The target, a DUF2007 domain-containing protein from Virgibacillus: MEKVKKMDAYYRTESNAESAKAKLETLKVEKVLVERVPDSSRNGLMEVIKNMFTDDTKDHHHDPQILHVEVADEDFAEANKIVQESEGFISKE

The starting binder, a nanobody: QVQLQESGGGLVQPGGSLRLSCAASGSVSSIYAVGWYRQPPGKQREWVATIDKYGKLDYADSVKGRFAISRDNAKNTVYLQMNDLKPEDTAVYYCNAVEPRIISWGQGTQVTVSS

Co-folded model of the target and the binder:
């Protein structure tokens, strides 16, 4: 029986998050969910990410997304690769 | 990537003070911002304070005037000075570091404010 690992990843745009979701759905996933980060100022992490995006370039759409992933342990390395190649920010503990 | 180690938690009486430390090692030059977060018992993790690479400070409304975030670049360490502590400040406190494409978290340090 496979063990499931969880990962949250952050994306600058909905387009990048949805592209990553589509690639992750080719793996053994229990959950791949994209949700928009609320406009609330109470999430200081999201505010930092928004500010960092603004510093990088003028051309980016600022519609931050969070991608929730639950994937079989054997596919976790490939999931990590997909997120990084799609310009996601991975939470590492 | 960056590794983080929190320290300085403990048991303290209401009105007391603690200073938390978040020591960073590894590729620290890429850090855009360091933040403090806390998870009260049975609640979701919540943001407390942030210092960015430009020195801009920001605080949650619930801690403004009581907590101060600072950085010692020589030690690659970020501090959270917590004054006038209240029972509702009881939580596990975490630091994180935001880098391009990576968010690194420490393991947490327990703060308990109790009579």
């Amino acid at each position: 029986m496979e063990k499931v690992k969880k990962m949250d990843a952050y994306y600058r745009t909905e387009s990048n998050a949805e592209s990553a979701k589509a690639k992750l759905e080719t793996l053994k996933v229990e959950k791949v969910l994209v949700e928009r980060v609320p406009d609330s100022s109470r999430n200081g992490l999201m505010e930092v990410i928004k500010n960092m995006f603004t510093d990088d370039t003028k051309d980016h759409h600022h519609d931050p997304q969070i991608l929730h992933v639950e994937v079989a342990d054997e596919d976790f390395a490939e999931a990590n690769k997909i997120v990084q190649e799609s310009e996601g920010f991975i939470s590492k503990e | 990537q960056v590794q983080l180690q929190e320290s300085g938690g403990g048991l303290v009486q209401p009105g007391g003070s603690l200073r938390l430390s978040c020591a960073a090692s590894g590729s620290v030059s890429s850090i855009y911002a360091v933040g403090w977060y806390r998870q009260p018992p049975g609640k979701q993790r919540e943001w407390v304070a942030t210092i960015d690479k430009y020195g801009k400070l920001d605080y949650a409304d619930s801690v403004k005037g009581r907590f101060a975030i600072s950085r010692d670049n020589a030690k690659n360490t970020v501090y959270l000075q917590m004054n006038d502590l209240k029972p509702e400040d009881t939580a596990v406190y975490y630091c994180n570091a935001v880098e391009p494409r990576i968010i690194s978290w420490g393991q947490g340090t327990q703060v308990t404010v109790s009579s």

The site combines a helical stretch of the target, bearing Leu45, Val48 and Met52, with a strand running from its Phe89 to Lys92. Numbering is sequential along each chain and follows no antibody scheme. Substitutions are always in the binder, and each trial builds on and is compared with the running best. All structures and binding outcomes here come from computation, not experiment.

Q: In CDR3, Glu99 grazes target Met52 and Phe89. The substitution p.Glu99Gln is predicted to impair recognition. True?

A: Not true; predicted recognition stays about steady, and the starting design is kept. Glutamine makes the same light contacts, suggesting that the charge matters little.

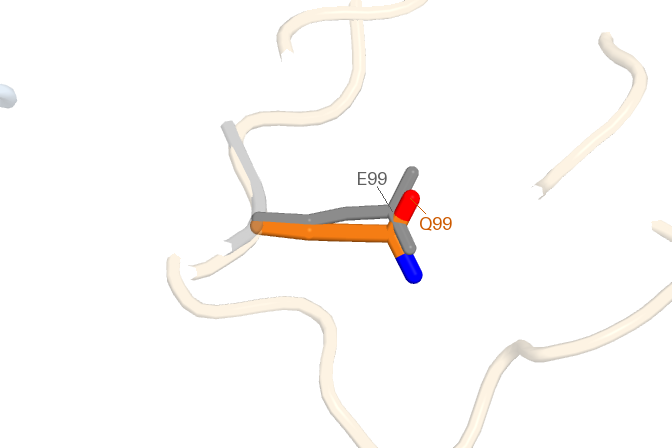
Close-up of p.Glu99Gln, with the old side chain gray and the new one orange; target residues, blue in close-ups, are too distant to appear here. In every panel, a dashed line is a polar contact in that particular model; the text follows the consensus of the predictions, so the two can differ.

Q: In CDR1, Tyr32 rests against target Val48, Met52 and Asp55, hydrogen-bonding to the last. What is p.Tyr32Trp expected to do to the interaction?

A: Nothing notable; the modelled interaction holds, and tyrosine stays. Tryptophan lies against target Asn51 and Met52, so another large aromatic ring seems acceptable here.

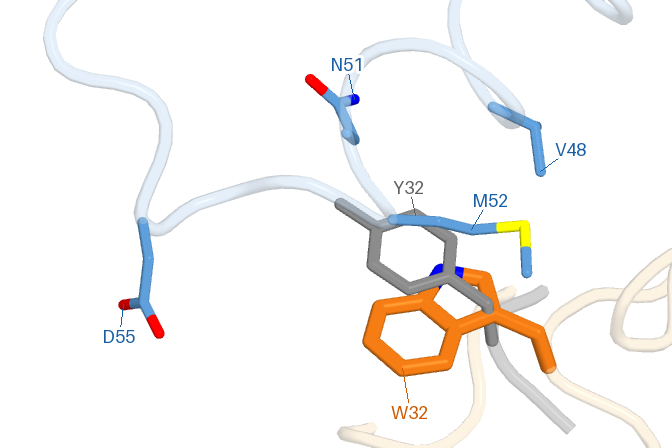
The p.Tyr32Trp site with target Val48, Asn51, Met52 and Asp55.

Q: In CDR3, Pro100 brushes target Met52 and Phe89, while Ile102 leans on target Lys92. How does p.Pro100Leu/p.Ile102Phe look for binding?

A: Promising: predicted binding improves, and the pair enters the running best. Leu100 adds a light touch on target Phe53, and Phe102 settles against target Gln84 and Ile90. Binder Asp58 also gains a salt bridge to target Arg42. Broader hydrophobic contact may help, though neither substitution can be credited alone.

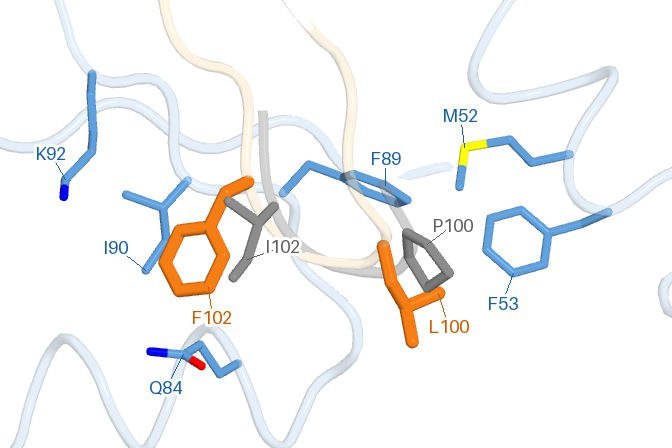
The p.Pro100Leu/p.Ile102Phe pair with target Met52, Phe53, Gln84, Phe89, Ile90 and Lys92.

Q: Tyr32 now contacts target Val48 and Met52, and Phe102 covers target Gln84 and Ile90. Will the target be bound less tightly after p.Tyr32Ile/p.Phe102Ile?

A: Yes, far less tightly by prediction, and the pair is dropped. No reliable bound arrangement emerges, so the loss of either ring could be responsible.

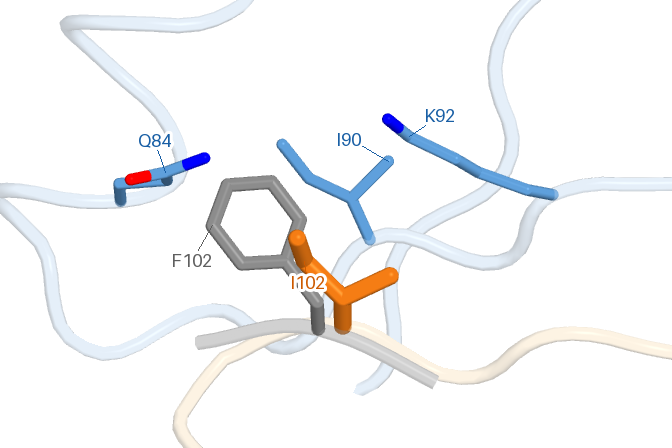
The p.Phe102Ile site with target Gln84, Ile90 and Lys92.

Q: CDR2's Tyr59 grazes target Arg42. CDR3's Ile103 nestles among target Tyr10, Leu45 and Phe89 and pairs its backbone with target Ile90 and Lys92. Recognition would suffer with p.Tyr59Arg/p.Ile103Val. True?

A: True, predicted recognition is impaired, and neither is kept. Arg59 finds no lasting partner, while Val103 loses target Tyr10 and the backbone hydrogen bonds. Weaker strand pairing is a plausible cause, but this trial cannot separate the substitutions.

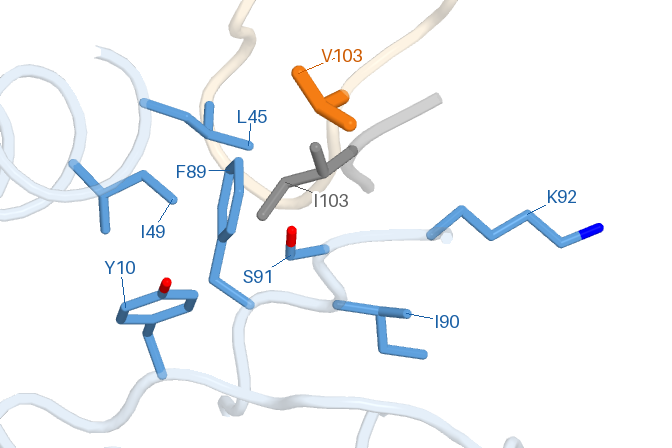
The p.Ile103Val site with target Tyr10, Leu45, Phe89, Ile90 and Lys92.

Q: Phe102 lies against target Gln84 and Ile90. What does p.Phe102Ala do to the interaction?

A: It loosens the predicted interaction, so phenylalanine stays. Alanine only skims target Phe89; its methyl group is probably too small to cover the surface that the ring does.

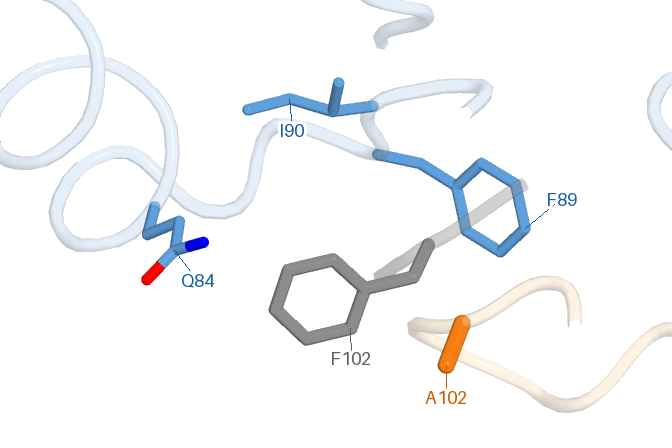
The p.Phe102Ala site with target Gln84, Phe89 and Ile90.

Q: Starting again from Phe102 against target Gln84 and Ile90, how does p.Phe102Leu look for binding?

A: Unremarkable, with computed binding about unchanged and the running best retained. Leucine contacts target Ile90 and Lys92. Set beside alanine, this suggests that hydrophobic bulk matters more here than aromaticity.

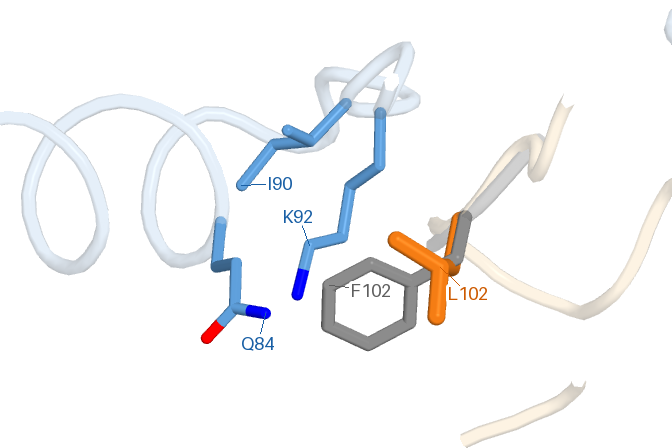
The p.Phe102Leu site with target Gln84, Ile90 and Lys92.

Q: In CDR2, Leu57 makes no consistent contact with the target. Will the target be bound less tightly after p.Leu57Ile?

A: No, more tightly by prediction, and Ile57 joins the running best. It makes no consistent contact either, and binder Asp58 loses its salt bridge to target Arg42. The contacts do not explain the gain.

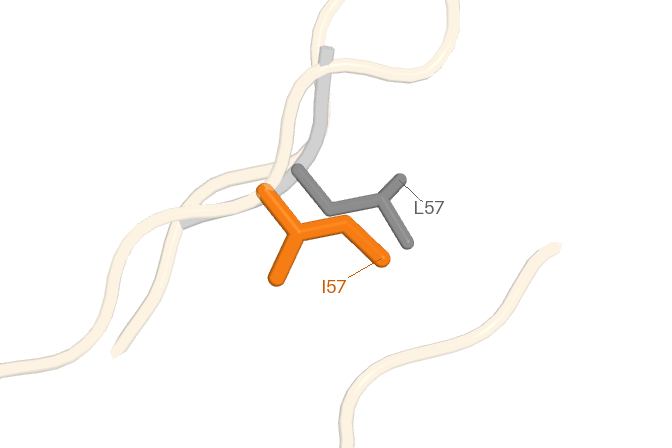
The p.Leu57Ile site, with no target residue near enough to draw.

Q: Tyr32 sits on target Val48 and Met52 and hydrogen-bonds to the backbone of target Asn51. On its own, p.Tyr32Ile would impair recognition. True?

A: True, predicted recognition is severely impaired, and tyrosine stays. The complex cannot be modelled with confidence. A compact, branched side chain probably cannot replace the broad ring, which may also account for the earlier result with p.Tyr32Ile/p.Phe102Ile.

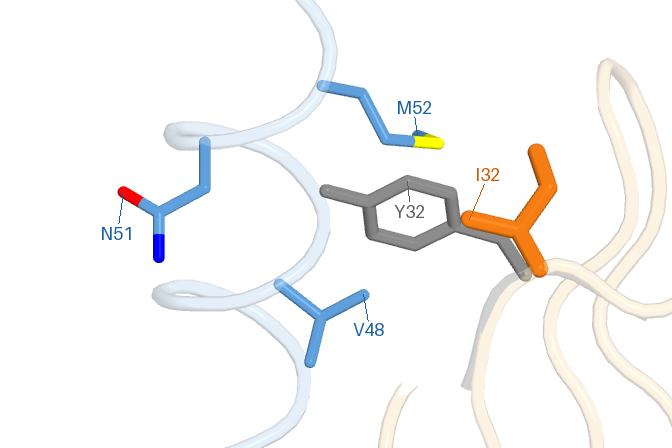
The p.Tyr32Ile site with target Val48, Asn51 and Met52.

Q: In CDR3, Val98 touches target Val48. What does p.Val98Tyr do to the interaction?

A: It greatly loosens the modelled interaction and is discarded. Tyrosine reaches target Leu45 as well as Val48, but binder Ile103 loses its own contact with that leucine. The larger ring may crowd an already well-fitted patch.

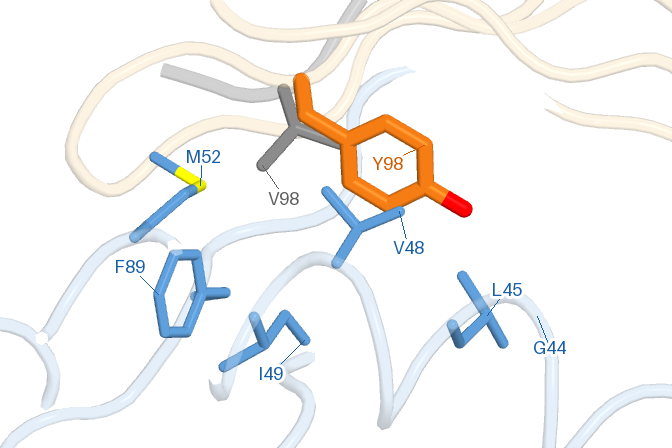
The p.Val98Tyr site with target Leu45, Val48, Met52 and Phe89.

Q: CDR3's Arg101 hydrogen-bonds to the backbone of target Gln84, rests on target Glu87 and pairs its backbone with target Ile90. How does p.Arg101Thr look for binding?

A: Poor; predicted binding deteriorates sharply, and threonine is rejected. It merely brushes target Phe89, and binder Trp105 also loses its backbone bond to target Lys92. The short, branched residue seems unable to hold the loop along the strand.

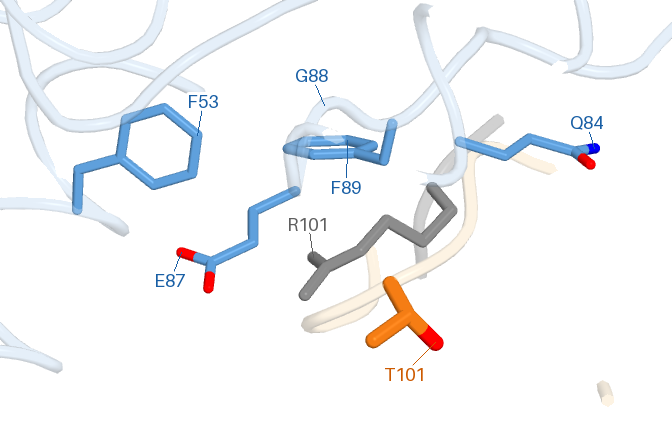
The p.Arg101Thr site with target Gln84, Glu87, Gly88 and Phe89.

Q: Tyr32 engages target Val48, Asn51 and Met52, while CDR2's Thr50 just reaches target Val48. Will the target be bound less tightly after p.Tyr32Asp/p.Thr50His?

A: Yes, much less tightly by prediction, so neither is kept. No dependable binding geometry appears. A charge beside the hydrophobic helix face, extra bulk at binder position 50, or both could be responsible.

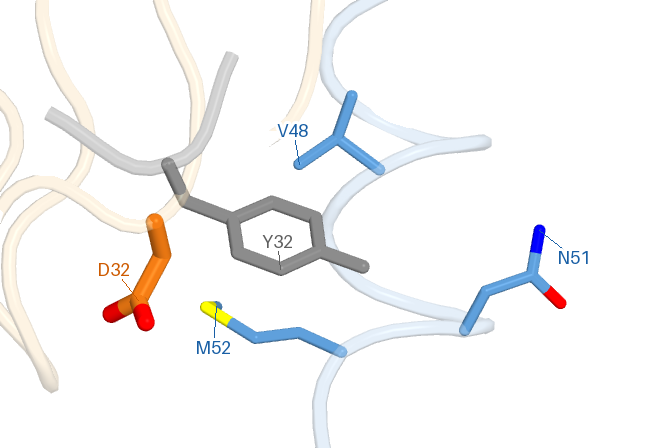
The p.Tyr32Asp site with target Val48, Asn51 and Met52.

Q: Ile103 contacts target Tyr10, Leu45 and Phe89, with backbone bonds to target Ile90 and Lys92. Alone, p.Ile103Val would impair recognition. True?

A: True, computed recognition is greatly impaired, and isoleucine stays. Valine keeps target Leu45 and Phe89 but again loses target Tyr10 and the backbone pairing. Binder Trp105 also loses its hydrogen bond to target Ser91. Isoleucine's extra carbon apparently helps seat this whole segment.

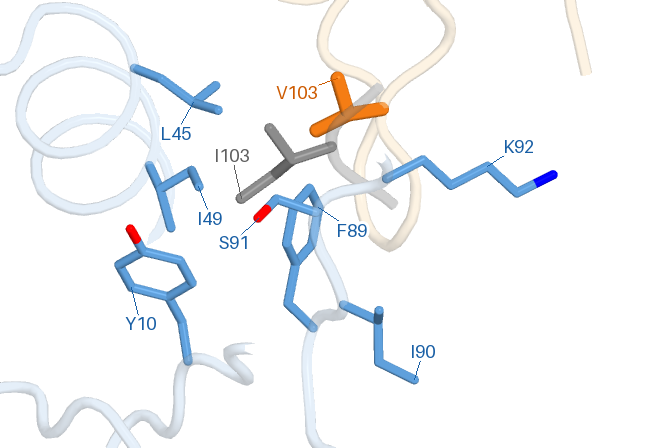
The p.Ile103Val site with target Tyr10, Leu45 and Phe89 through Lys92.

Q: Val98 meets target Val48, and Ile103 sits among target Tyr10, Leu45 and Phe89. What does p.Val98Ile/p.Ile103Leu do to the interaction?

A: It loosens the predicted interaction drastically, and the pair is dropped. No trustworthy complex results. Both substitutions preserve hydrophobicity, so shape probably matters at one or both positions.

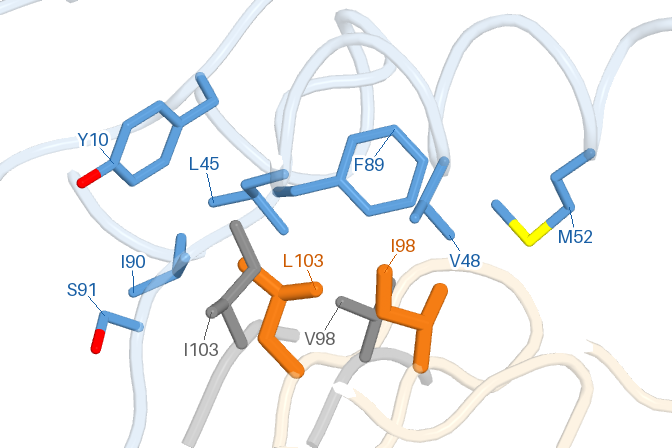
The p.Val98Ile/p.Ile103Leu pair with target Tyr10, Leu45, Val48, Met52 and Phe89.

Q: With Tyr32 against target Val48 and Met52 and bonded to the backbone of target Asn51, how does p.Tyr32Asn look for binding?

A: Poor; expected binding deteriorates greatly, and tyrosine remains. Asparagine retains only target Met52. A small polar group apparently cannot stand in for a ring that spans neighbouring helical turns.

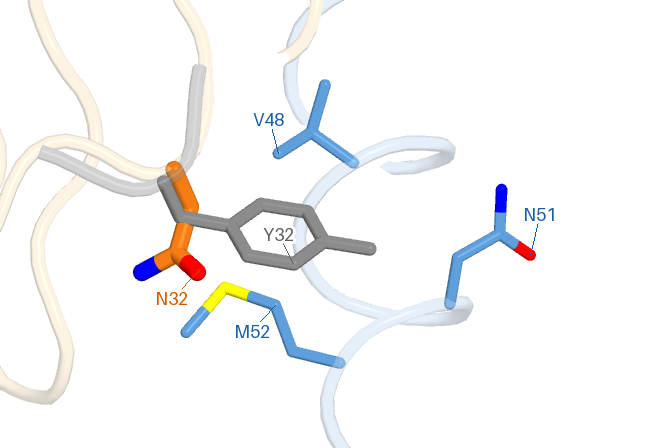
The p.Tyr32Asn site with target Val48, Asn51 and Met52.

Q: Thr50 makes only glancing contact with target Val48. Will the target be bound less tightly after p.Thr50Ile?

A: Yes, predicted binding is far weaker, so threonine stays. Without a reliable model of the complex the cause is uncertain; the position may need threonine's smaller size or its hydroxyl.

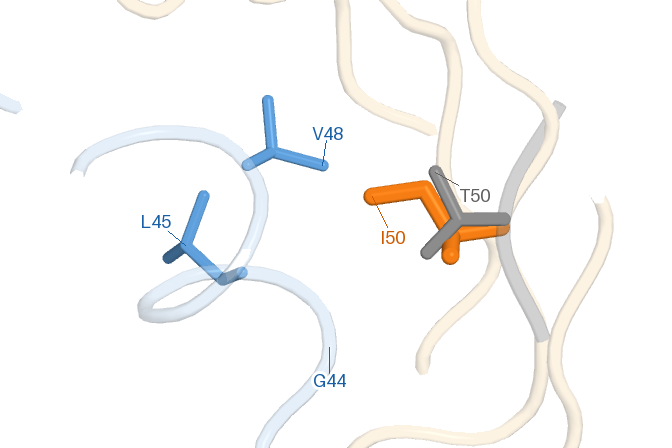
The p.Thr50Ile site with target Gly44, Leu45 and Val48.

Q: In the running best, Phe102 rests on target Ile90. Recognition would be impaired by p.Phe102Glu. True?

A: True, modelled recognition suffers badly, and phenylalanine stays. Glutamate forms a salt bridge with target Lys92 but leaves target Ile90. The charge pair probably cannot repay the lost hydrophobic contact.

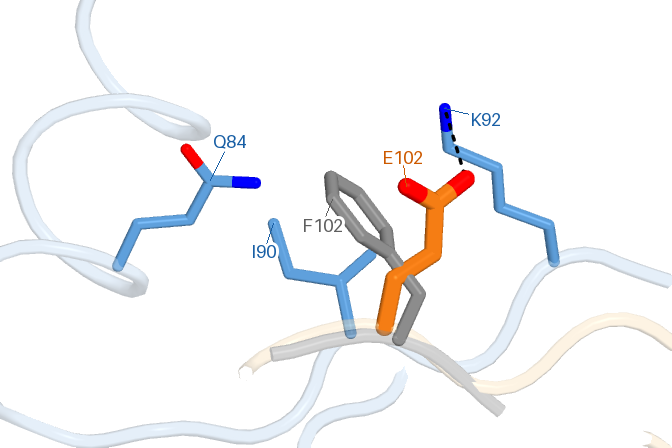
The p.Phe102Glu site with target Gln84, Ile90 and Lys92.

Q: In CDR3, Ser104 skims target Lys92. What does p.Ser104Asp do to the interaction?

A: Nothing notable; the predicted interaction holds, and serine is retained. Aspartate also only skims the lysine, forming no salt bridge, which suggests a peripheral side chain.

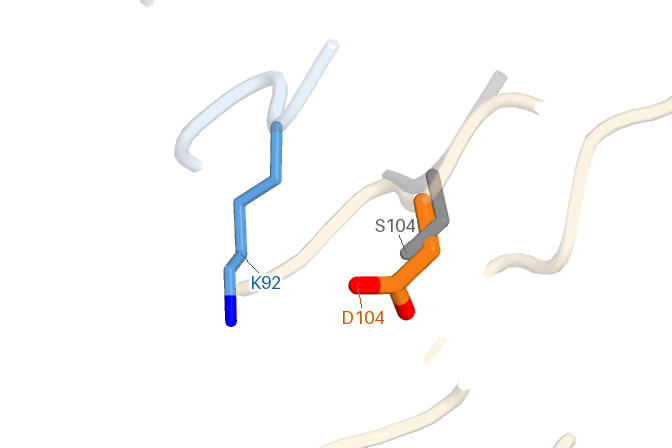
The p.Ser104Asp site with target Lys92.

Q: Arg101 lies against target Glu87 and hydrogen-bonds to the target backbone at Gln84 and Ile90. How does p.Arg101His look for binding?

A: Promising: predicted binding improves, giving a new running best. Histidine preserves the backbone pairing with target Ile90, rests on target Gln84 and hydrogen-bonds to the backbone of target Gly88. Its compact polar ring may fit this corner with less need for ordering than arginine's flexible chain.

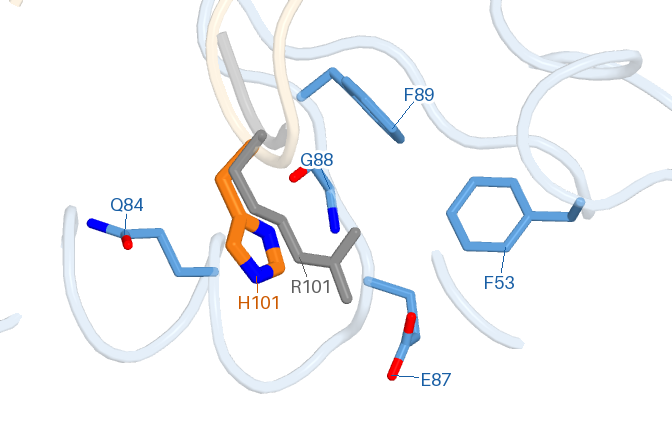
The p.Arg101His site with target Gln84, Glu87, Gly88 and Phe89.

The best design overall carries p.Leu57Ile/p.Pro100Leu/p.Arg101His/p.Ile102Phe and is predicted to bind far better than the starting nanobody.

Its sequence: QVQLQESGGGLVQPGGSLRLSCAASGSVSSIYAVGWYRQPPGKQREWVATIDKYGKIDYADSVKGRFAISRDNAKNTVYLQMNDLKPEDTAVYYCNAVELHFISWGQGTQVTVSS

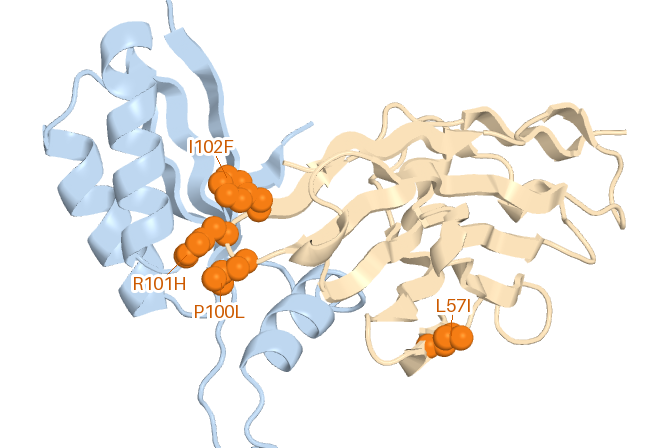
The whole final complex, with the target pale blue, the binder pale orange and the side chains that differ from the start as orange spheres.

The predictions favor a binder that pairs its backbone with the target strand while covering the hydrophobic face of the helix. Along the strand, binder His101, Ile103 and Trp105 supply the backbone hydrogen bonds to target Ile90 and Lys92. Histidine does best of the residues tried at binder position 101. Position 102 favors a bulky hydrophobic side chain, phenylalanine or leucine, over target Ile90, and position 103 favors isoleucine, which reaches target Tyr10. On the helix, binder position 32 needs a large aromatic ring against target Met52, while the small Val98 and Thr50 are preferred beside target Val48. Binder Ile57 helps for reasons the contacts leave open, and Leu100 is never tested alone.

The predictions argue against shrinking binder positions 32 or 103, enlarging 50 or 98, placing threonine at 101, or putting alanine or glutamate at 102. Changing the charge at 99 or 104 offers little, and a new salt bridge is a poor trade when it costs the hydrophobic cover of target Ile90.